# Side-chain variation in an antibody Fv against a GNAT family N-acetyltransferase

A surface that mixes charged and hydrophobic groups poses a problem of solvation. Burying nonpolar side chains is favorable, but the same approach strips water from neighboring charges, and that cost must be repaid. The site considered here, on a GNAT family N-acetyltransferase from Actinomycetes, spreads such a mixture over helices, strands and loops. Nothing has been assayed: all structures and effects on binding are model predictions.

The target sequence is: MSLPDLPATFRQPEPSDRPWWWRLVDVLGVEVAVSAEYADQRFASQGDAESWVGEVWRELADQGVDSVTLFEHDREVYGPMSLRA

The starting antibody Fv is: VH: QVQLVESGGGVVRPGRSLRLSCAASGFTISSYNMNWVRQAPGKGLEWVAYIGRIFGMRYYRDSVKGRFTISRDDSKNTLYLQMNSLRTEDTAVYYCARQGIKSYSGDHLDAGLDVWGLGTTVTVSS VL: DIVMTQSPLSLSVTPGEPASISCRSSQSVQDGDGINYLDWYLQKPGHSPQLLIYLGSNRYSGVPDRFSGSGSGTEYTLKISRVEAEDVGVYYCMQNLKTPYTFGQGTKLEIK

Predicted starting complex, target first:
């Protein structure tokens, strides 16, 4: 049973403010718990998400991330993309 | 010195193809999101496409989807725009432009189109 | 697509006087944390565009501090505190929150 919509004056903050995020998985396809600096990152634009992963991919790989998948909300946009050249 | 230099423009008839090149120097092209922006004669700027850094994912404005392909060759440090099925409304000066990077600790990594080439002219006429 | 609308489309300014250019978006280009995905560019006659302001208010390296950007949500302003002859050209705003990235139609600045 789904929850009813809330009135506009009492809307909860929506995740759609920063809908872009990366699923981070290891070589077995299991999600990796990365350090707090890199955990649960969300972005307002696709460009920011791609710039972020381009900046930090080496650190993610060092923490055991093998591949990443880009999402917009719950929609898979592309991936998995290997961090191993 | 950071520089972008476009080439490959010319005069062609509708339905033909051209490939634009954008040679980068002073930086590694795959480390930045790269864009093509065009400007029709006497008109404003129009974003055409970008290619994402590292993974090279490509995005296009609707009017060129299926006809244009952005790509890069990391060994030549060069960005490309393959333009197929050209139309008269594709007539423009085409610029390549680099998306700047703000530091990671600043919460956002994109800092606008900070380096532009000189442009190459494409004229599509019958 | 997010439509960017600039006003005025043209202005003529006496050297040393201020100038102000506004840019309005058809939907917010500001995220939930208050980050503005809005750039300003100058295209001088015969040249390619150059970045002036990014993320709403950040002055790009080498841009004189007489240029400033402000705004939020759907309304943004570029100000030039004292216009100089070298400021002549066409000014564009651009949003980079959502593809397709879109420019305003441009504002031509001339010296009286």
């Amino acid at each position: 049973m789904s929850l009813p919509d809330l009135p506009a004056t009492f809307r909860q903050p929506e995740p759609s403010d920063r809908p872009w995020w990366w699923r981070l998985v290891d070589v077995l396809g299991v999600e990796v718990a990365v350090s707090a600096e890199y955990a649960d990152q969300r972005f307002a634009s696709q460009g920011d998400a791609e710039s972020w992963v381009g900046e930090v991919w080496r650190e993610l790989a060092d923490q055991g991330v093998d591949s990443v998948t880009l999402f917009e909300h719950d929609r898979e946009v592309y991936g998995p993309m290997s961090l191993r050249a | 010195q950071v520089q972008l230099v476009e080439s490959g423009g010319g005069v062609v008839r509708p339905g033909r193809s051209l490939r634009l090149s954008c040679a980068a120097s002073g930086f590694t092209i795959s480390s930045y999101n790269m864009n093509w922006v065009r400007q029709a004669p006497g008109k404003g700027l129009e974003w055409v496409a970008y290619i994402g850094r590292i993974f090279g994912m490509r995005y296009y404005r609707d009017s060129v989807k299926g006809r244009f392909t952005i790509s890069r060759d990391d060994s030549k440090n060069t960005l490309y725009l393959q333009m197929n099925s050209l139309r008269t409304e594709d007539t423009a000066v085409y610029y390549c432009a680099r998306q700047g990077i703000k530091s990671y600790s600043g919460d956002h990594l994109d800092a606008g189109l900070d380096v532009w080439g000189l442009g190459t002219t494409v004229t599509v006429s019958s | 697509d997010i439509v960017m609308t600039q006003s005025p489309l043209s202005l003529s300014v006496t050297p040393g006087e201020p100038a102000s250019i506004s840019c309005r978006s058809s939907q917010s280009v500001q995220d939930g944390d208050g980050i503005n995905y809005l750039d300003w560019y100058l295209q001088k006659p015969g040249h390619s565009p150059q970045l002036l302001i990014y993320l709403g208010s950040n002055r790009y390296s080498g841009v004189p501090d007489r240029f400033s950007g402000s705004g939020s949500g759907t309304e943004y302003t570029l100000k030039i505190s004292r216009v100089e002859a070298e400021d002549v050209g066409v000014y564009y705003c651009m949003q980079n929150l959502k593809t397709p990235y879109t420019f305003g139609q441009g504002t031509k600045l001339e010296i009286k």

Binder residues are marked HC (heavy chain) or LC (light chain), and unmarked residues belong to the target. Numbering runs sequentially along each chain and follows no antibody scheme. Each step is compared with its parent, the best design up to that point.

## Step 1: HC D110Y

As a result of HC D110Y, predicted affinity decreases. The mutation exchanges a small acid in CDR-H3 for a large aromatic side chain. Neither the starting design nor the variant can be placed reliably on the target, so contacts cannot explain the difference. The starting design remains the parent.

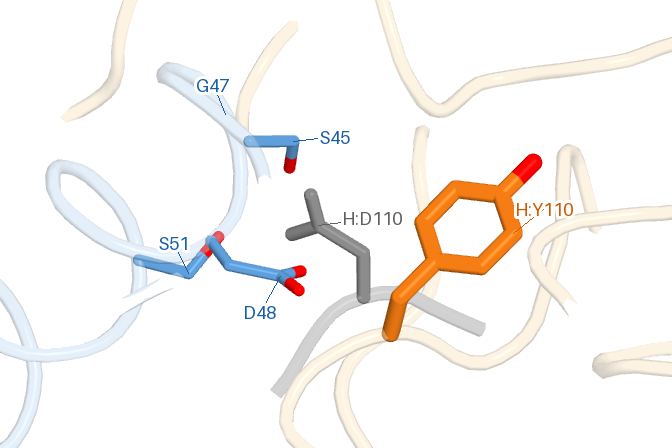
HC D110Y is shown near target S45, G47, D48 and S51, with the old side chain in gray, the new one in orange and target residues in blue. In every panel, a dashed line is a polar contact in that particular model; a bond that most other predictions lack is treated as absent in the text.

## Step 2: LC Y37H

In the LC Y37H variant, predicted recognition of the target is greatly improved over the parent. The Fv now adopts a well-defined pose, in which the new CDR-L1 histidine grazes S45 in a target loop. So light a contact hardly accounts for the gain. A plausible inference is that the smaller imidazole fits where the tyrosine ring obstructs approach. The mutation is carried forward.

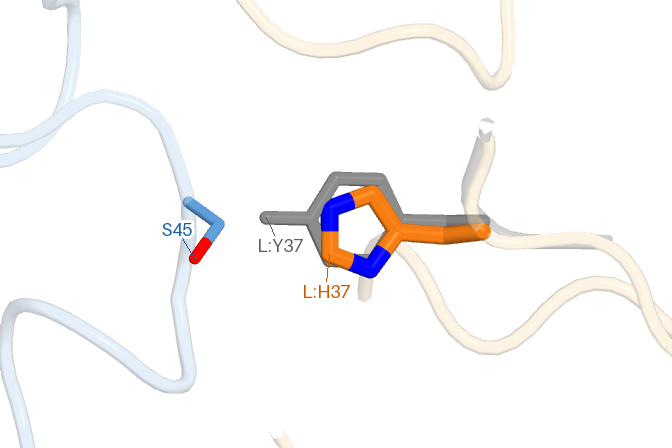
An overlay shows LC Y37H beside target S45.

## Step 3: HC R53G, HC K102Y and HC H108Y

The computed outcome of HC R53G, HC K102Y and HC H108Y for engagement of the target is a large loss. In the parent, HC R53 of CDR-H2 hydrogen-bonds to S51. In CDR-H3, HC H108 brushes D48 and S51, while HC K102 has no lasting partner. The variant has no dependable pose. Removing a hydrogen-bond donor and two positive charges may be costly against an acidic helix, but the three mutations cannot be judged separately.

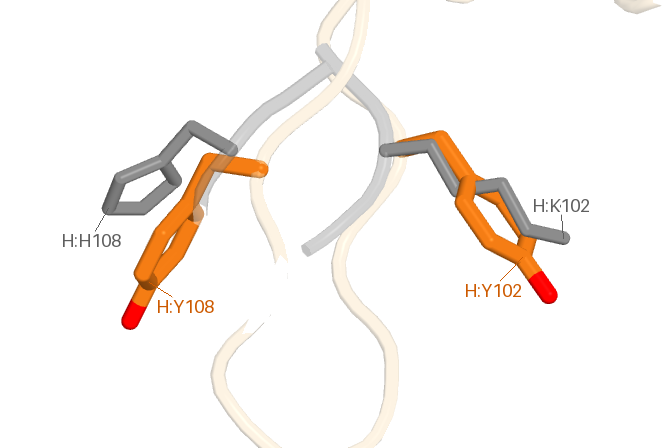
An overlay shows HC H108Y and HC K102Y, with no target residue near enough to be drawn.

## Step 4: LC H37Q

With LC H37Q installed, the Fv is expected to prove a far inferior binder. The parent's histidine lies lightly against S45, whereas the glutamine variant cannot be positioned with confidence. Glutamine offers similar hydrogen-bonding groups on a flexible chain, so merely being smaller than tyrosine appears insufficient. The compact ring itself may matter.

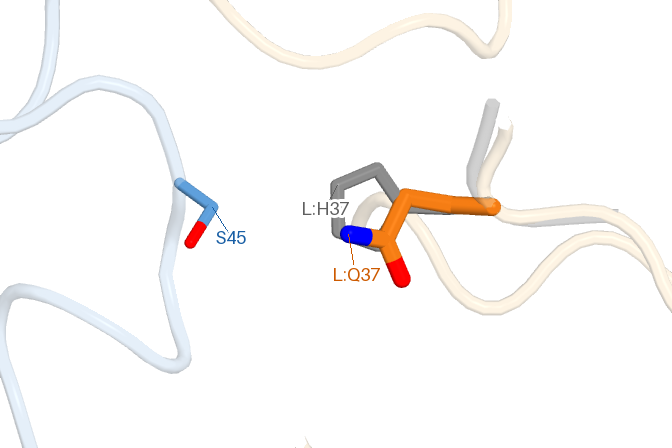
LC H37Q is shown next to target S45.

## Step 5: LC G32N

It seems from the model that the LC G32N variant binds the target much less strongly than the parent. This CDR-L1 glycine skims D17 and A44, and with asparagine the complex loses its defined arrangement. Glycine permits close approach and unusual backbone angles, and either property could be needed here.

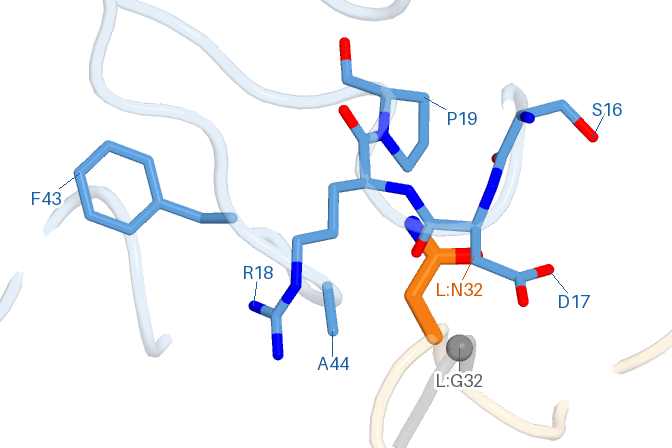
An overlay shows LC G32N among target S16, D17, R18, P19, F43 and A44.

## Step 6: HC Y59L

As a result of HC Y59L, modelled affinity decreases. The CDR-H2 tyrosine hydrogen-bonds to E50 and rests against both E50 and Y78. Leucine keeps only the Y78 contact. Nearby, HC F55 gains contact with L83, but HC I54 parts from E50 and HC M57 from W22.

Tyrosine probably suits this position because it serves two kinds of neighbor, offering a hydroxyl to the helix carboxylate and a ring to the aromatic residue on the strand. Leucine supplies only nonpolar surface, and the tyrosine is retained.

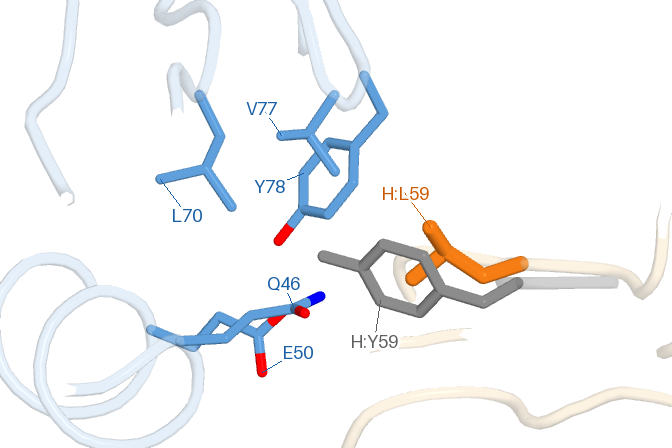
HC Y59L is shown with target Q46, E50, L70, V77 and Y78.

## Step 7: HC I54Y, LC G32H and LC H37S

In the variant carrying HC I54Y, LC G32H and LC H37S, predicted recognition is far poorer than in the parent. Beforehand, HC I54 leans on E50, LC G32 lies just within reach of D17 and A44, and LC H37 grazes S45. Afterward, no reliable pose remains. Steps 4 and 5 make the light-chain mutations plausible causes, although the added bulk in CDR-H2 may also contribute.

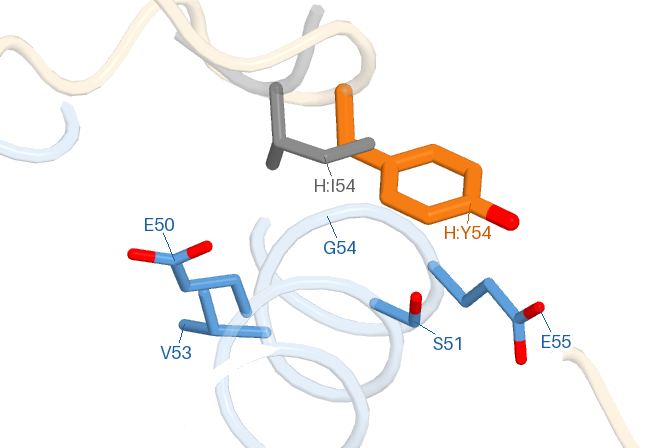
HC I54Y is shown beside target E50, S51, V53, G54 and E55.

## Step 8: LC D31E

The predicted outcome of LC D31E for engagement of the target is a large loss. LC D31, in CDR-L1, sits against A44 and close to the like-charged D48. Glutamate preserves the charge and adds only a methylene group, yet the placement of the Fv becomes uncertain. The longer chain may crowd the target loop or bring the two carboxylates nearer. The parent is still the design from step 2.

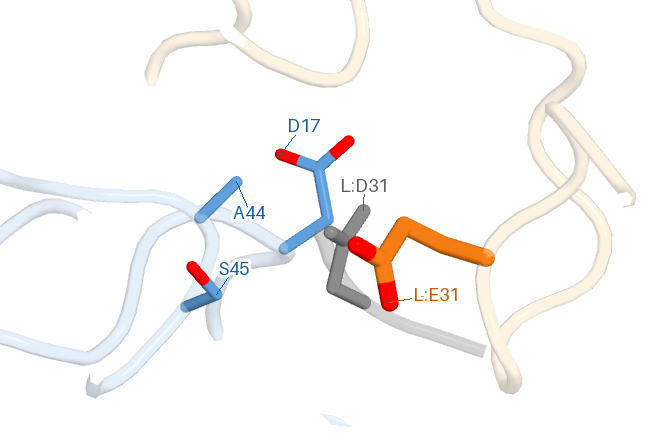
LC D31E is shown near target D17, A44 and S45.

## Step 9: HC I54R, HC F55L and HC D110P

With HC I54R, HC F55L and HC D110P installed, the Fv is predicted to prove a far superior binder. At HC position 54, the isoleucine's packing against E50 gives way to an arginine salt bridge with E55. HC L55 keeps the phenylalanine's contacts with V53, W57 and M81 and adds G54. HC D110 lies uncomfortably close to the negative charge of E50, whereas its proline replacement rests on G47.

Unchanged residues also gain interactions. HC R53 forms a salt bridge with E55, and backbone hydrogen bonds link HC R58 to Y78 and HC H108 to S51.

Each mutation has a reasonable chemical reading: arginine complements the acidic helix, leucine fits the hydrophobic patch, and proline removes a repulsion while covering a glycine. This step alone cannot divide the credit among them. All three are carried forward.

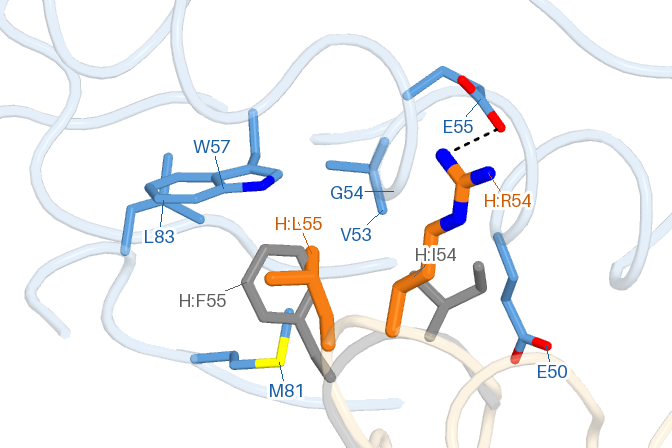
HC F55L and HC I54R are shown with target E50, V53, G54, E55, W57, M81 and L83.

## Step 10: LC K98S

The LC K98S variant appears, in the model, to bind less strongly than the parent. The CDR-L3 lysine lies along W20 and forms a salt bridge with E72, despite the nearby positive charge of R75. Serine still touches W20 but gives up the ion pair, and the backbone hydrogen bond from HC R58 to Y78 also disappears. Attraction to E72 therefore seems to outweigh repulsion from R75, and the lysine stays.

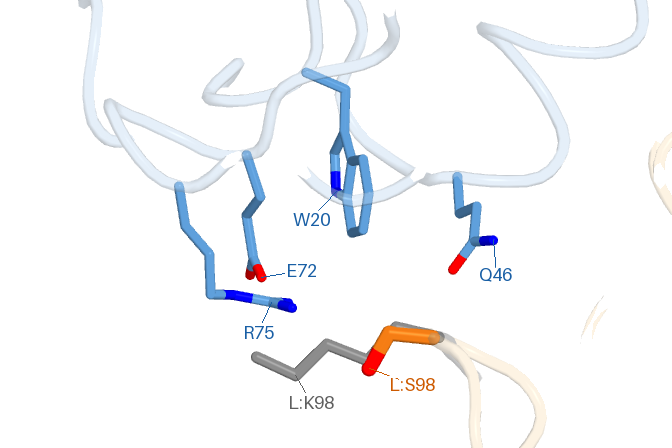
LC K98S is shown among target W20, Q46, E72 and R75.

## Step 11: HC L55F, HC M57F and LC Q30L

As a result of HC L55F, HC M57F and LC Q30L, computed affinity decreases. HC F55 keeps M81 and reaches L83 but leaves V53, G54 and W57. HC F57 retains the methionine's contacts with W22, E50 and M81, while trading Y78 for V53 and V68. The backbone bond between HC R58 and Y78 is again lost. LC position 30 has no persistent contact in either form. Two rigid rings may fit this surface less well than leucine and methionine, though their effects are not separated here.

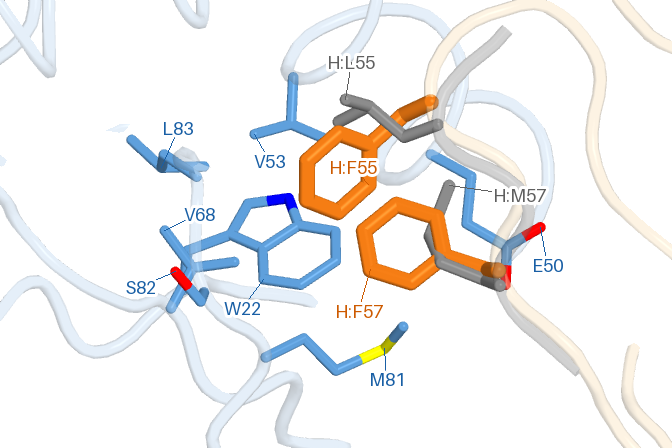
HC M57F and HC L55F are shown with target W22, E50, V53, V68, M81, S82 and L83.

## Step 12: LC H37Y

In the LC H37Y variant, modelled recognition is far poorer than in the parent. The histidine now sits firmly against S45, and restoring the starting tyrosine leaves the Fv without a settled orientation. The result mirrors step 2 and suggests that the added heavy-chain contacts cannot compensate for a poor fit in CDR-L1.

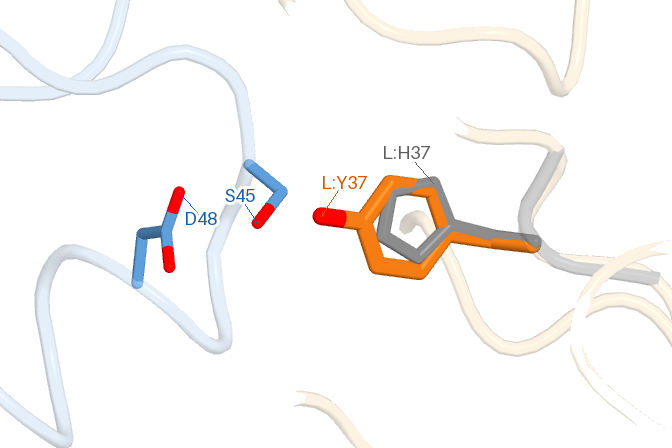
An overlay shows LC H37Y near target S45 and D48.

## Step 13: HC L55Y, HC G56K and LC G32K

The expected outcome of HC L55Y, HC G56K and LC G32K for engagement of the target is a large loss. In the parent, HC L55 covers V53, G54, W57 and M81, HC G56 just reaches Y78, and LC G32 skims D17 and A44. The variant yields no trustworthy complex. All three mutations add bulk at the interface, so crowding is a likely cause, but it cannot be assigned to one position.

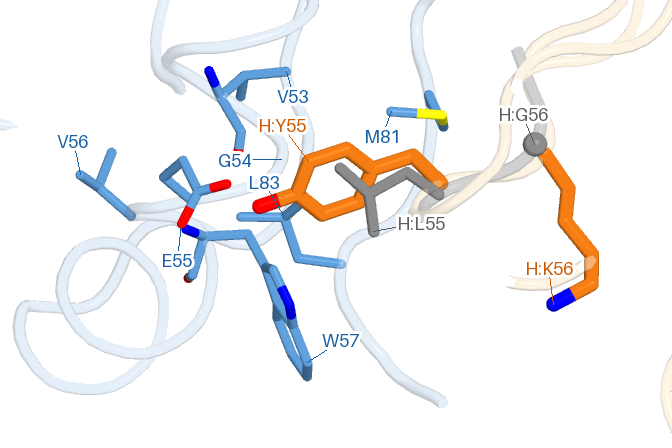
An overlay shows HC L55Y and HC G56K with target V53, G54, E55, V56, W57, M81 and L83.

## Step 14: LC D31Q

With LC D31Q installed, the Fv is expected to prove a much inferior binder. The aspartate lies against A44, while the glutamine variant has no well-determined pose. Glutamate and glutamine differ in charge but share an extra methylene, so their similar outcomes point to length as the likelier difficulty.

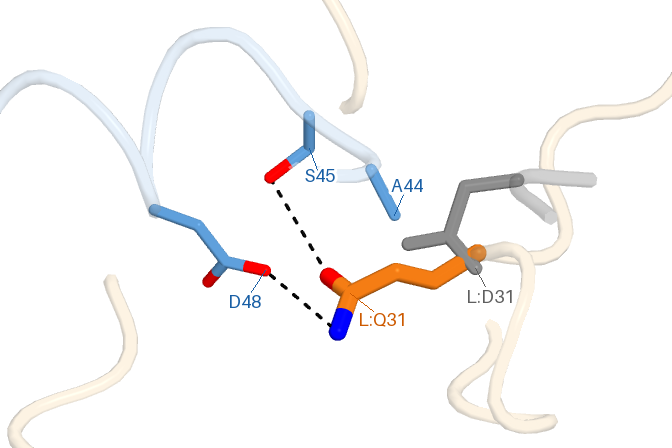
LC D31Q is shown beside target A44, S45 and D48.

## Step 15: HC L55R

It seems from the prediction that the HC L55R variant binds far less strongly than the parent. Leucine's partners, V53, G54, W57 and M81, form a largely nonpolar patch, and with arginine no reliable placement emerges. Burying a guanidinium group there probably costs too much desolvation, even though the adjacent HC R54 finds an acidic partner in the parent.

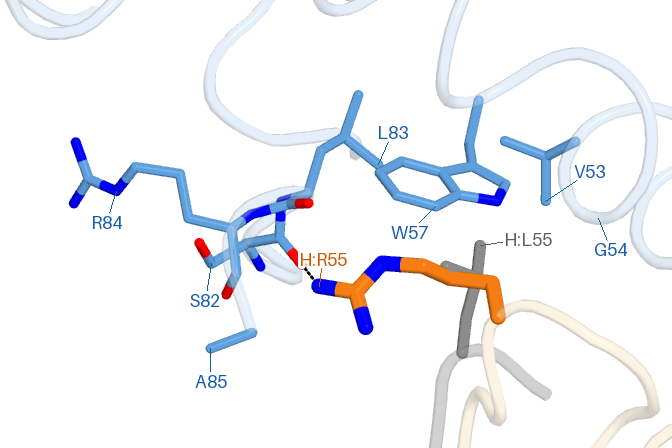
HC L55R is shown with target V53, G54, W57, S82, L83, R84 and A85.

## Step 16: HC D107R

As a result of HC D107R, predicted affinity increases. The CDR-H3 aspartate has no stable contact with the target, whereas the longer, oppositely charged arginine forms a salt bridge with D48. It also comes near the positive charge of R18, a penalty that the new ion pair apparently outweighs. This variant becomes the parent.

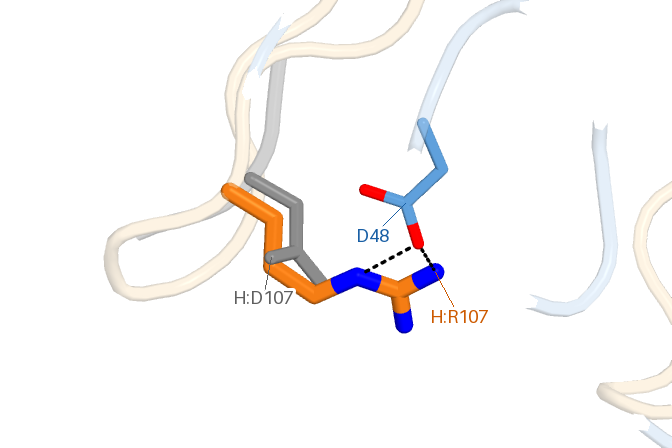
HC D107R is shown next to target D48.

## Step 17: HC L55F

In the HC L55F variant, computed recognition is poorer than in the parent. Phenylalanine keeps W57 and M81 but loses the leucine's contacts with V53 and G54, and HC R53 no longer hydrogen-bonds to S51. The branched aliphatic chain probably sits closer to the helix than a flat ring can. Because this mutation is made alone, it supports a contribution from HC L55 to the gain in step 9. Leucine is retained.

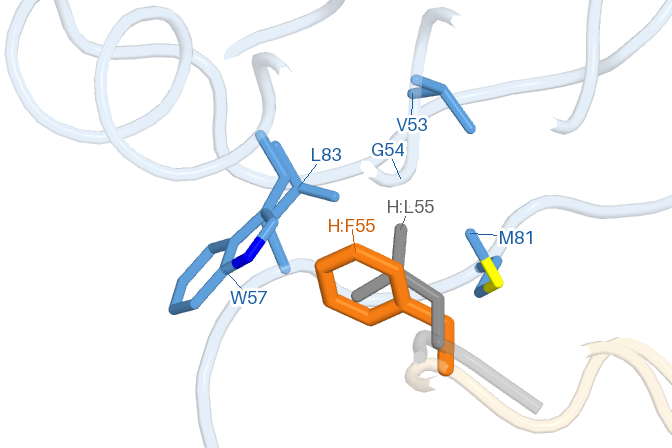
HC L55F is shown among target V53, G54, W57, M81 and L83.

## The design with LC Y37H, HC I54R, HC F55L, HC D107R and HC D110P

The best design overall comes from step 16. It has a confidently modelled interface and is predicted to bind far better than the starting Fv.

Its sequence is: VH: QVQLVESGGGVVRPGRSLRLSCAASGFTISSYNMNWVRQAPGKGLEWVAYIGRRLGMRYYRDSVKGRFTISRDDSKNTLYLQMNSLRTEDTAVYYCARQGIKSYSGRHLPAGLDVWGLGTTVTVSS VL: DIVMTQSPLSLSVTPGEPASISCRSSQSVQDGDGINHLDWYLQKPGHSPQLLIYLGSNRYSGVPDRFSGSGSGTEYTLKISRVEAEDVGVYYCMQNLKTPYTFGQGTKLEIK

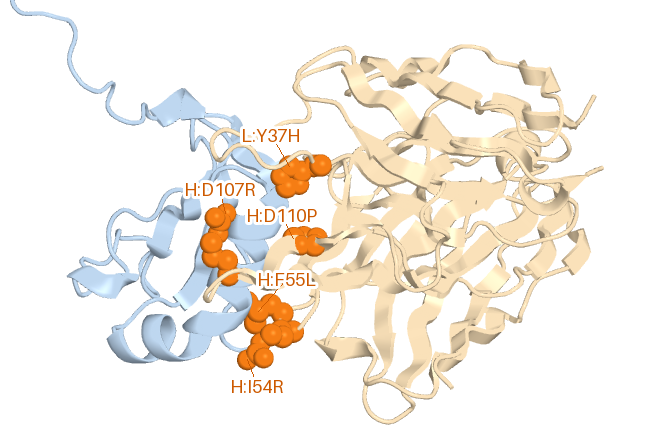
The whole complex is shown with the target in pale blue, the binder in pale orange and the side chains that differ from the start as orange spheres.

## What the target asks of a binder

Along the acidic helix, the predictions favor cations and hydrogen-bond donors. HC R53 engages S51 and E55, HC R107 pairs with D48, and HC Y50 and HC Y59 both bond to E50. The uncharged HC L109 and HC P110 cover D48 and G47. HC P110 and HC R54 are supported only as part of a group, and the salt bridge made by HC R54 in step 9 is not among the final contacts.

On the hydrophobic patch, the favored side chains are nonpolar and of moderate size. Leucine at HC position 55 outranks both phenylalanine and arginine, while HC M57 spans W22, E50, V53, Y78 and M81.

Around A44 and S45, the predictions favor a compact CDR-L1, with the short LC D31, the glycine LC G32 and the small ring of LC H37. Nearby, LC D33 pairs with R18, LC L97 rests on S45 and LC T99 hydrogen-bonds to Q46. LC K98 supplies a long cation that lies on W20 and reaches E72.

The predictions disfavor added bulk at LC positions 31, 32 and 37, a flexible amide in place of LC H37, positive charge on the hydrophobic patch, and removal of the polar contacts made by HC Y59 and LC K98.